# Mutating an antibody Fv against a Spirochaetia HEPN domain-containing protein

The target is a HEPN domain-containing protein from Spirochaetia, and the sequence used may cover just one domain.

Target sequence: MGEEQAKIHALNKIVSIIDEKASIYKNERKSMPNARAIAEKKLILDLIDDGMKLAKTILPKPVDLIKDLETLNKQFMNL

Starting Fv: VH: QVQLQESGPGLVKPSQTLSLTCSFSGFSLSDSDYGFGWIRQPSGKGLEWLAYISWEDDTLYNPSLKSRLTISKDTSKNQVSLKITSVTAADTAVYFCARYFNRALGYWGQGTLVTVSS VL: DIQMTQSTSSLSASVGDRVTITCRASQRIIYSLAWYQQKPGKAVKLLIYYSSKLQSGVPSRFSGSGSGTDYTLTISSLQQEDFATYFCQQLIGVPFTFGQGTKLEIK

Here is the predicted structure of the unmutated complex.
């Protein structure tokens, strides 16, 4: 019970960070130094991967959130 | 057709154990989450989530009822059960079983009234 | 516990009206919100899941929106069969709490 709540809390934090960073990257990528853009993209993709792994352990399974994260992952791999 | 039907004792005396059974049929195994839940509603009041059980028998419980709750299932009989120990008048409610669809309660039974009274 | 607040307990409206029902969470719930319809003597019906996804068989006049802590159910053109009590539920943190309900009544 407490362990499940801790997972949900961690997932909430990861998703919030992903949302913020993804928005900034999409809006400001073209004005970023190339090295910074590469580092930020890698960080965002790593966070998405962590979020998907964590979400797959949550009960009941958050299928729609997982699909949203998978979609975002594909979008960022193509940016 | 997904169908769920609760059955229960109707009347239970204080301090006894309330036992409820939910019979289910007509569901598809194609969903990503086939879990079940119990919800209750005292007369004229709001809904209170009680418990969840996954198809793999993982369980979650409402912490406000501490360890008074036990959810279980028997898939060979197409049944989900809930027990509430040491009942009081505060446990008087309509009890619903429901089947999870993703993270929502996609299909509900009609409910069964349980009254706790001396 | 995450508290879900439906500030309006009762609404009066006429057939054809656009109706909105709001639900506020005490903390962010990552779109993990469902809307239900309850009528006396009938099984509770799921309308909206994941804050904005329409359940199969639910009329398209129902829609959900929101983010963070504030979520809304909208009925774009009220029909006679829509008179019921509407509940939101958060599905991110145990216990999976419901709002207090909003009863929609005909004028």

Numbering is sequential along each chain and follows no antibody scheme. The target site combines helical residues (Q5, I8, L11, N12, V15, D19, V63, D64, L65, K67 and D68) with loop residues I58, L59, P60 and P62.

All structures and binding effects here are model predictions, not experimental findings. Each candidate is built from and compared with the template, the best design so far. The first template is the starting Fv, which the model cannot place reliably on the target.

## 1. Light-chain I30->L

I30, in CDR-L1, has no dependable contacts to begin with. The way I see it, I30->L is a non-event for predicted binding, and the template stays. The leucine is modelled against target L11, N12, V15 and L65, a largely hydrophobic patch. These contacts do not explain the lack of benefit.

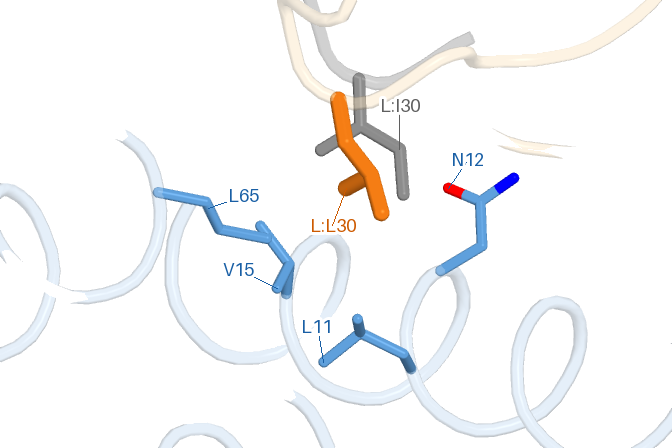
Light-chain I30->L, old side chain gray and new orange, with target L11, N12, V15 and L65 in blue. Each close-up shows one of several predicted models, with close polar atoms joined by dashes; the discussion ignores those that don't recur across predictions.

## 2. Light-chain Y50->F + F96->E

Neither Y50 (CDR-L2) nor F96 (CDR-L3) has assignable contacts in the template. Per the model, the pair probably impairs recognition of the target, so it is dropped. One mutation removes a hydroxyl and the other trades a ring for a charge, but with placement still uncertain, neither can be singled out.

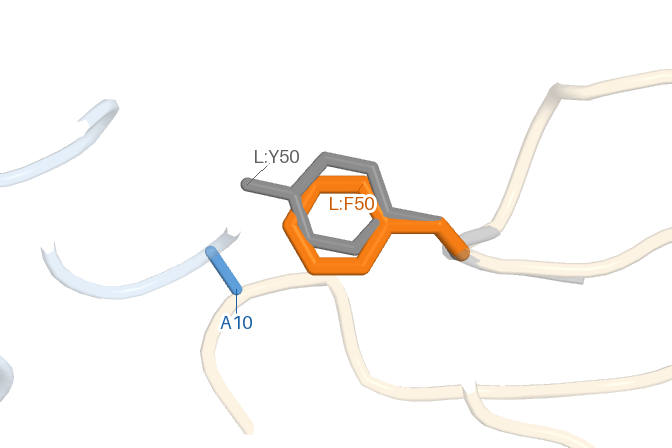
Light-chain Y50->F with target A10, the old binder laid onto the new pose.

## 3. Heavy-chain R103->Q

R103 sits in CDR-H3, its partners unknown. R103->Q versus the template, in predicted binding: advantage to the candidate, which becomes the template. The Fv now has a defined pose, with glutamine hydrogen-bonding to the backbone of target P60 and resting against K61 and P62. A neutral amide plausibly suits this lysine-bearing loop better than a positive arginine does.

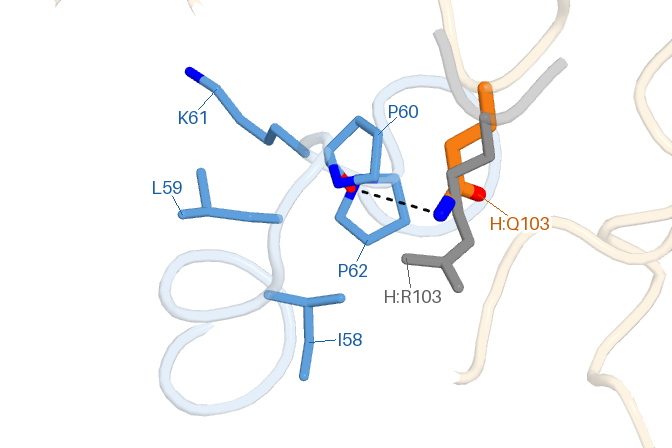
Heavy-chain R103->Q with target I58, L59, P60, K61 and P62.

## 4. Light-chain Y50->L

Y50 now lies against target D64, L65 and D68 and hydrogen-bonds to D68. In the Y50->L candidate, the computed interaction is greatly weakened, and tyrosine stays. No reliable pose remains, perhaps because leucine supplies neither the broad ring nor the hydrogen bond.

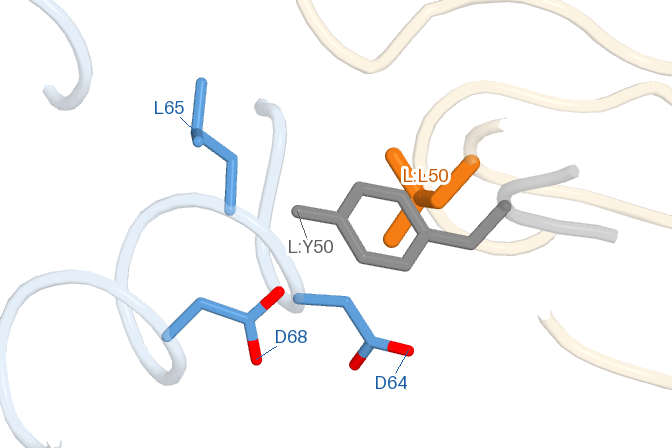
Light-chain Y50->L with target D64, L65 and D68.

## 5. Light-chain I30->L

In the current template, I30 touches target L11, N12, V15 and L65. The predicted grip of the I30->L candidate tightens, and the mutation is carried forward.

Leucine meets the same four residues, while light-chain R28 stops packing against target N12. The contacts alone do not explain the gain, though leucine's different branching may fit the patch better. This mutation is neutral in candidate 1, so its value appears to depend on heavy-chain Q103 being in place.

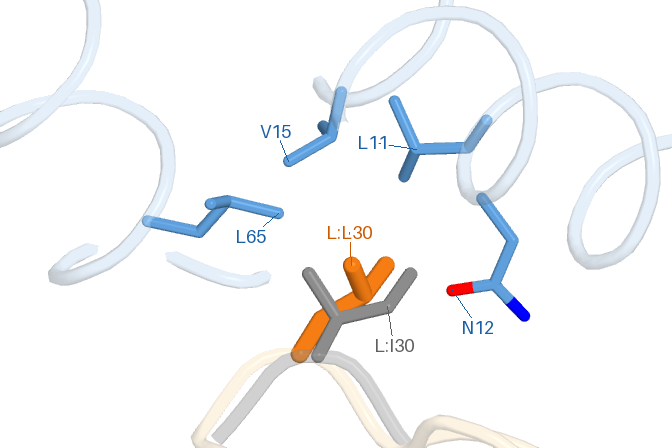
Light-chain I30->L with target L11, N12, V15 and L65.

## 6. Light-chain Y31->K + I92->L

Y31 (CDR-L1) has no consistent partner, and I92 (CDR-L3) leans on target I8. As I read it, the pair is a gain for predicted binding, and both join the template. L92 keeps the I8 contact, K31 grazes target D68, and light-chain L30 loses target L65. Charge attraction toward D68 or a better fit at I8 could be responsible, but the two are not separated.

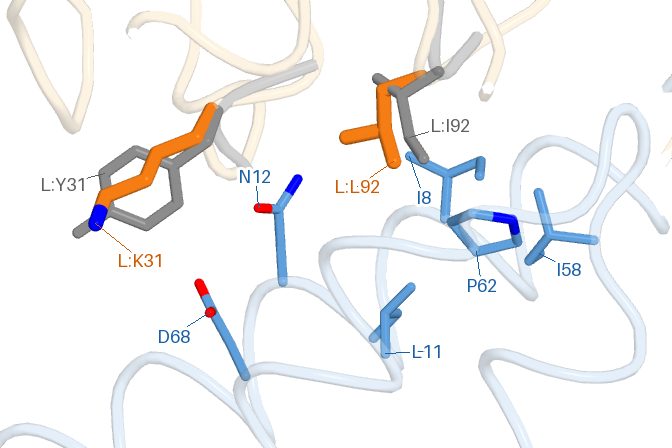
Light-chain Y31->K + I92->L with target I8, L11, N12, I58, P62 and D68.

## 7. Heavy-chain D58->Y + Q103->Y

D58 (CDR-H2) contacts target L59, while Q103 now rests on target P62. Per the model, the pair probably impairs recognition severely, and it is discarded. The Fv can no longer be placed with confidence. Two bulky rings may crowd the target loop, although either alone might be the cause.

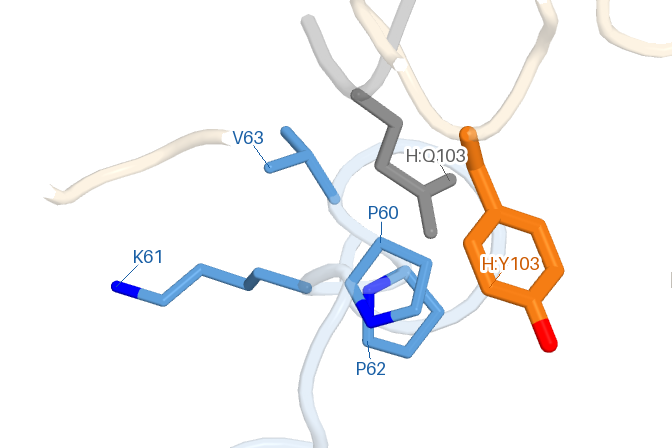
Heavy-chain Q103->Y with target P60, K61, P62 and V63.

## 8. Light-chain Y50->K

Y50 covers target D64, L65 and D68, with its hydrogen bond to D68. Y50->K versus the template, in modelled binding: a large advantage to the template, which stands.

Lysine only brushes D64 and L65, and the pose shifts. Heavy-chain D33 and Y52 reach target V63 and L59 respectively, and heavy-chain E56 forms a salt bridge with target K61. Meanwhile, light-chain R28 loses its backbone hydrogen bond to target N12, and light-chain L30 leaves target L11 and V15. Even beside two aspartates, a positive charge seems a poor substitute for the tyrosine.

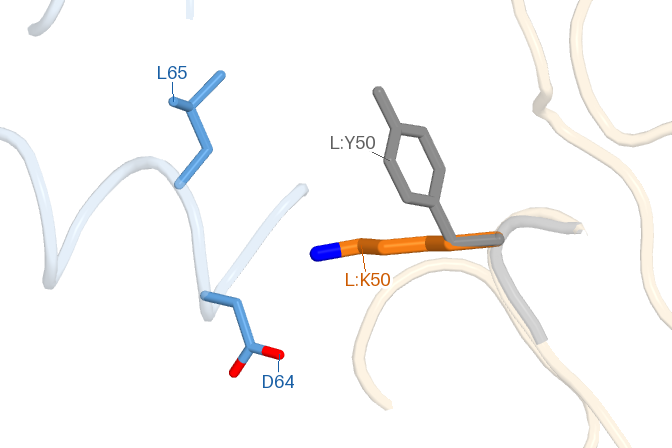
Light-chain Y50->K with target D64 and L65, the old binder laid onto the new pose.

## 9. Light-chain Y50->L

This mutation returns on the updated template, where Y50 still engages target D64, L65 and D68. In this candidate, the predicted interaction is again much weaker, and the template is unchanged. The pose becomes uncertain, suggesting that the intervening light-chain mutations cannot make up for the missing tyrosine.

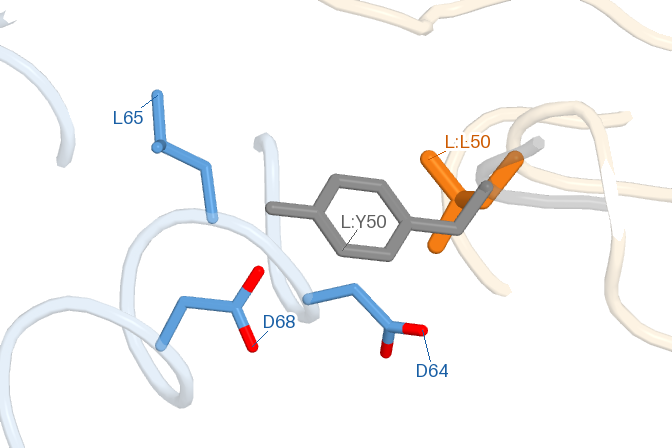
Light-chain Y50->L with target D64, L65 and D68.

## 10. Light-chain Y50->R

Arginine replaces the ring lying across target D64, L65 and D68. The computed grip of the Y50->R candidate loosens sharply, so it is set aside. No trustworthy pose emerges. Arginine can donate hydrogen bonds to aspartate, so donor ability alone seems insufficient, and shape probably matters.

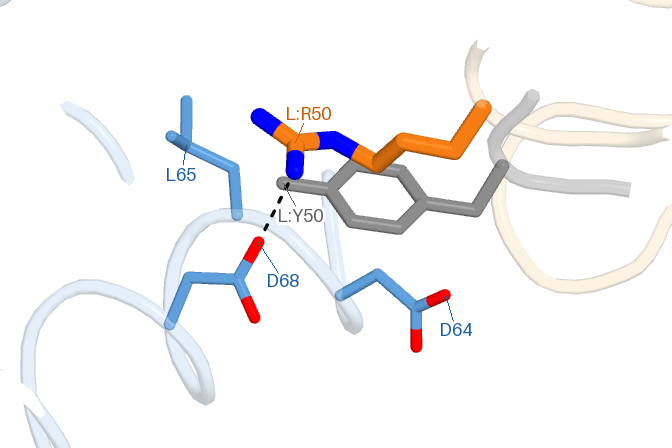
Light-chain Y50->R with target D64, L65 and D68.

## 11. Heavy-chain Q103->N + light-chain L30->Y

Q103 touches target P62, and L30 sits on target L11, N12 and V15. The way I see it, the pair is a major loss for predicted binding, and neither is kept.

The shorter N103 merely skims target P60, K61 and P62. Y30 lies on target V15 and S16, hydrogen-bonding to the serine's side chain and backbone. Heavy-chain L60 gains target E4, but light-chain R28 loses its backbone bond to target N12 and light-chain L92 loses target I8. The new hydrogen bonds apparently fail to repay the lost contacts, though either mutation could be at fault.

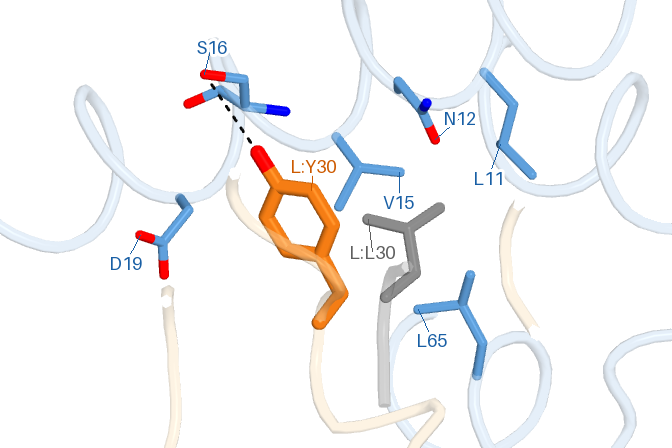
Light-chain L30->Y with target L11, N12, V15, S16, D19 and L65.

## 12. Heavy-chain Q103->M

Q103 again starts against target P62. Per the model, Q103->M probably leaves recognition intact, and the template keeps glutamine. Methionine holds the P62 contact, and light-chain L30 regains target L65. A flexible, uncharged side chain of similar reach seems sufficient in this template.

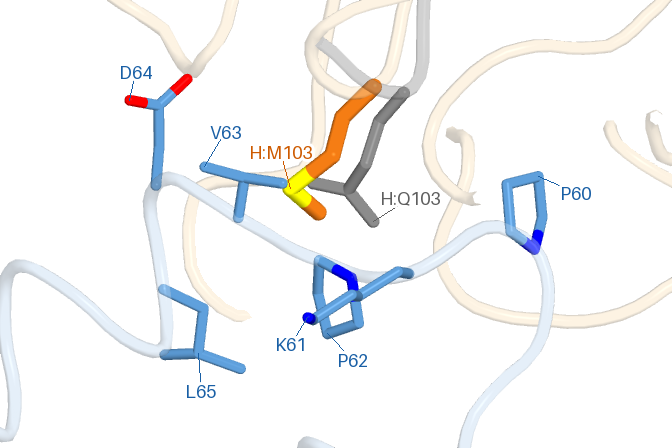
Heavy-chain Q103->M with target P60 through L65.

## 13. Heavy-chain L60->Y + light-chain L92->H

L60 (CDR-H2) contacts target L59, and L92 contacts target I8. The pair versus the template, in predicted binding: a tie, so the template remains.

Both contacts survive. Y60 also packs against target E4 and hydrogen-bonds to it and to the L59 backbone, while H92 adds packing and a hydrogen bond with target N12. The extra bonds may only offset the cost of stripping water from polar groups.

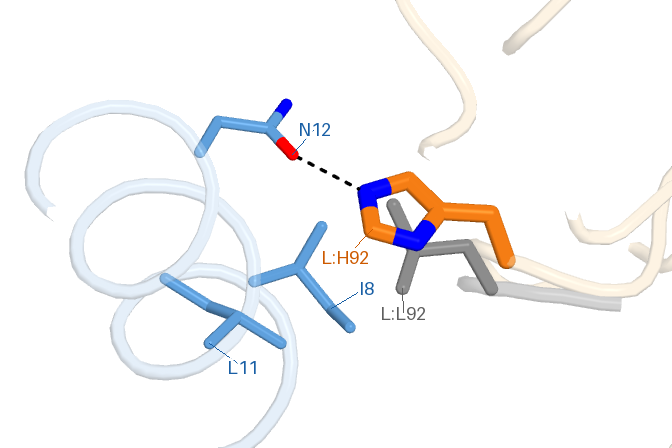
Light-chain L92->H with target I8, L11 and N12.

## 14. Light-chain K31->R + F96->L

K31 just reaches target D68, and F96 rests on target P60. In this candidate, the modelled interaction is preserved, and the template is retained.

R31 forms a salt bridge with D68, and L96 keeps P60. Heavy-chain D33 pairs with target K61, and heavy-chain Q103 bonds to the backbone of target L65. Light-chain L30 regains L65, while light-chain K53 loses target D64. Salt bridges often yield little near solvent, or the two mutations may cancel.

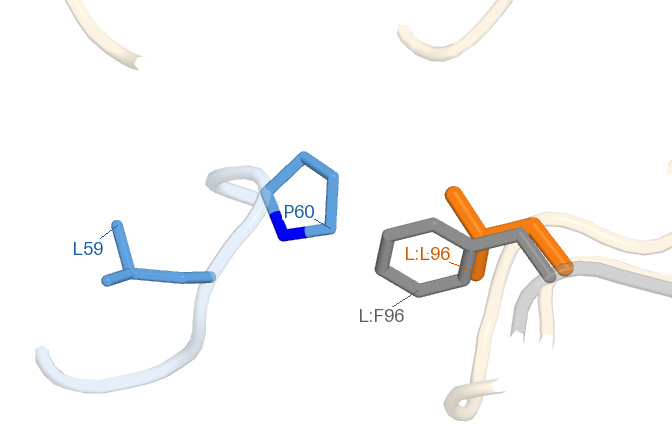
Light-chain F96->L with target L59 and P60.

## 15. Heavy-chain L60->F + F101->E

L60 lies against target L59, while F101 (CDR-H3) has no lasting target contact. The predicted grip of this candidate tightens, and it becomes the template.

F60 spans target L59 and P60, and E101 still has no regular partner. Heavy-chain N102 now packs against target D64, and heavy-chain Q103 gains backbone-mediated hydrogen bonds with it. Contacts disappear between heavy-chain D58 and target L59, heavy-chain Y100 and target P60, and light-chain K53 and target D64. The ring may cover the loop better, or E101 may reposition CDR-H3; neither mutation is tested alone.

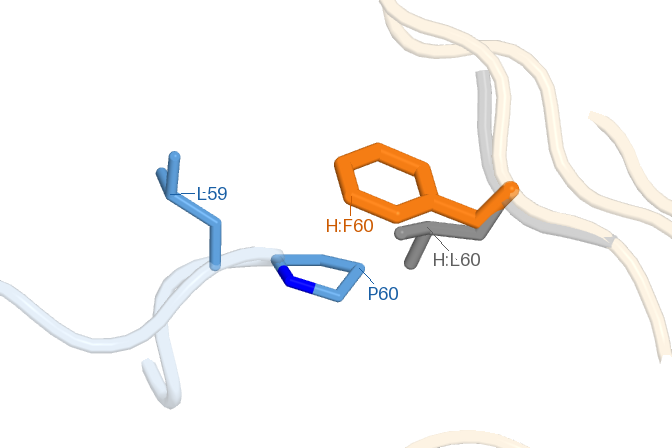
Heavy-chain L60->F with target L59 and P60, the old binder laid onto the new pose.

## 16. Heavy-chain N102->S + light-chain L30->F

N102 (CDR-H3) touches target D64, and L30 meets target L11, N12, V15 and L65. As I read it, the pair is a loss for predicted binding and is dropped.

S102 hydrogen-bonds to D64, and F30 keeps all four partners. Light-chain R28, however, trades its backbone hydrogen bond to target N12 for simple packing. The larger ring may nudge CDR-L1 out of position, though the serine could also contribute.

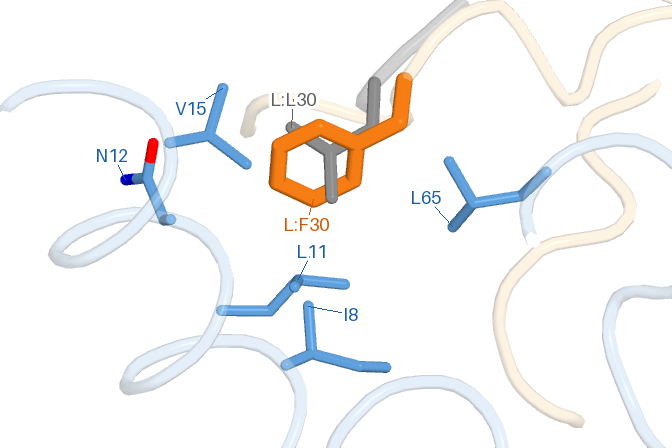
Light-chain L30->F with target I8, L11, N12, V15 and L65.

## 17. Heavy-chain N102->K + light-chain R28->M

N102 rests on target D64, while R28 (CDR-L1) makes a backbone hydrogen bond to target N12 and a salt bridge with target D19. Per the model, the pair probably leaves recognition intact, and the template stays.

K102 lies along target V63 and D64, close to the like charge of K67. M28 loses the salt bridge but keeps the backbone bond. The bridge may be dispensable, unless the lysine's added packing masks its loss.

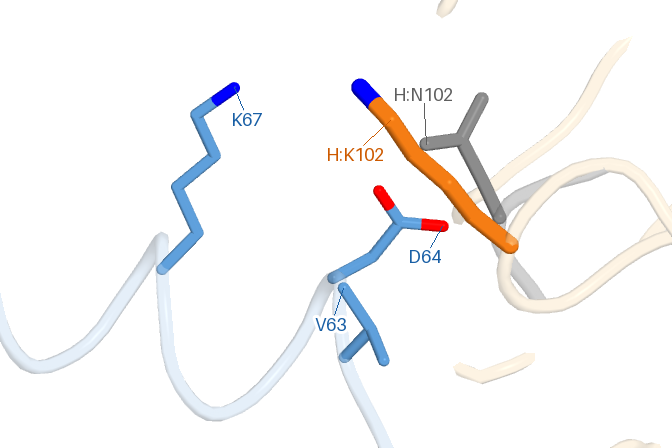
Heavy-chain N102->K with target V63, D64 and K67.

## 18. Light-chain Y50->N

Y50 still lies over target D64, L65 and D68 and hydrogen-bonds to D68. Y50->N versus the template, in computed binding: a wide advantage to the template, which is kept. The model finds no dependable pose. Asparagine is polar but probably too small to reproduce the ring's coverage and reach.

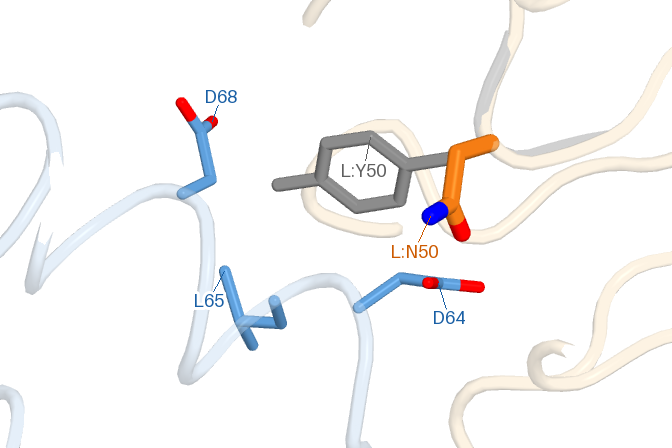
Light-chain Y50->N with target D64, L65 and D68, the candidate laid onto the earlier design's pose.

## The best design

Candidate 15 is the best overall, with a confidently modelled interface and far better predicted binding than the start. It carries heavy-chain L60->F + F101->E + R103->Q and light-chain I30->L + Y31->K + I92->L.

Final Fv: VH: QVQLQESGPGLVKPSQTLSLTCSFSGFSLSDSDYGFGWIRQPSGKGLEWLAYISWEDDTFYNPSLKSRLTISKDTSKNQVSLKITSVTAADTAVYFCARYENQALGYWGQGTLVTVSS VL: DIQMTQSTSSLSASVGDRVTITCRASQRILKSLAWYQQKPGKAVKLLIYYSSKLQSGVPSRFSGSGSGTDYTLTISSLQQEDFATYFCQQLLGVPFTFGQGTKLEIK

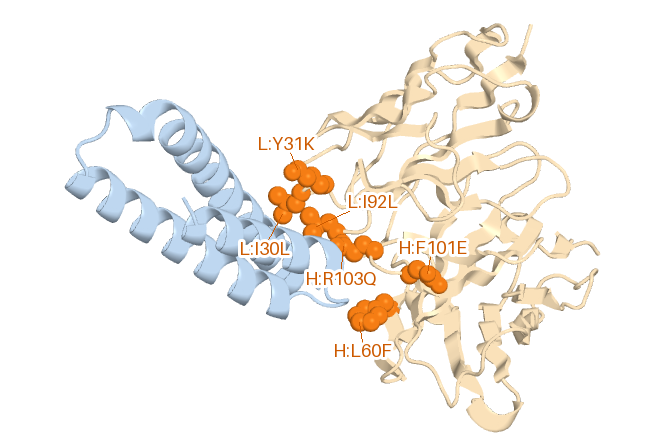
The whole final complex, target pale blue and binder pale orange, with side chains that differ from the start as orange spheres.

## What this target wants from a binder

The predictions most clearly favor tyrosine at light-chain 50, covering target D64, L65 and D68 and hydrogen-bonding to D68. Leucine, lysine, arginine and asparagine all fare far worse. Phenylalanine appears only in a pair, so the hydroxyl's own worth is unresolved.

Along the target helix from I8 to D19, they favor leucine at light-chain 30, against target L11, N12, V15 and nearby L65. Light-chain L92 covers target I8, and the light-chain R28 backbone bond to target N12 seems more valuable than its salt bridge.

Around target L59 and P60, the favored surface is aromatic or aliphatic: heavy-chain Y52 and F60, with light-chain V94 and F96. Heavy-chain 103 does best with a flexible, uncharged residue, glutamine or methionine, against target P62. Heavy-chain N102 and Q103 join light-chain Y49 around target D64.

The predictions argue against replacing light-chain Y50 or restoring arginine at heavy-chain 103. On evidence from paired mutations only, they also discourage aromatics at light-chain 30 and tyrosine or asparagine at heavy-chain 103. Overall, they favor preserving close packing and backbone hydrogen bonds over simply adding polar contacts.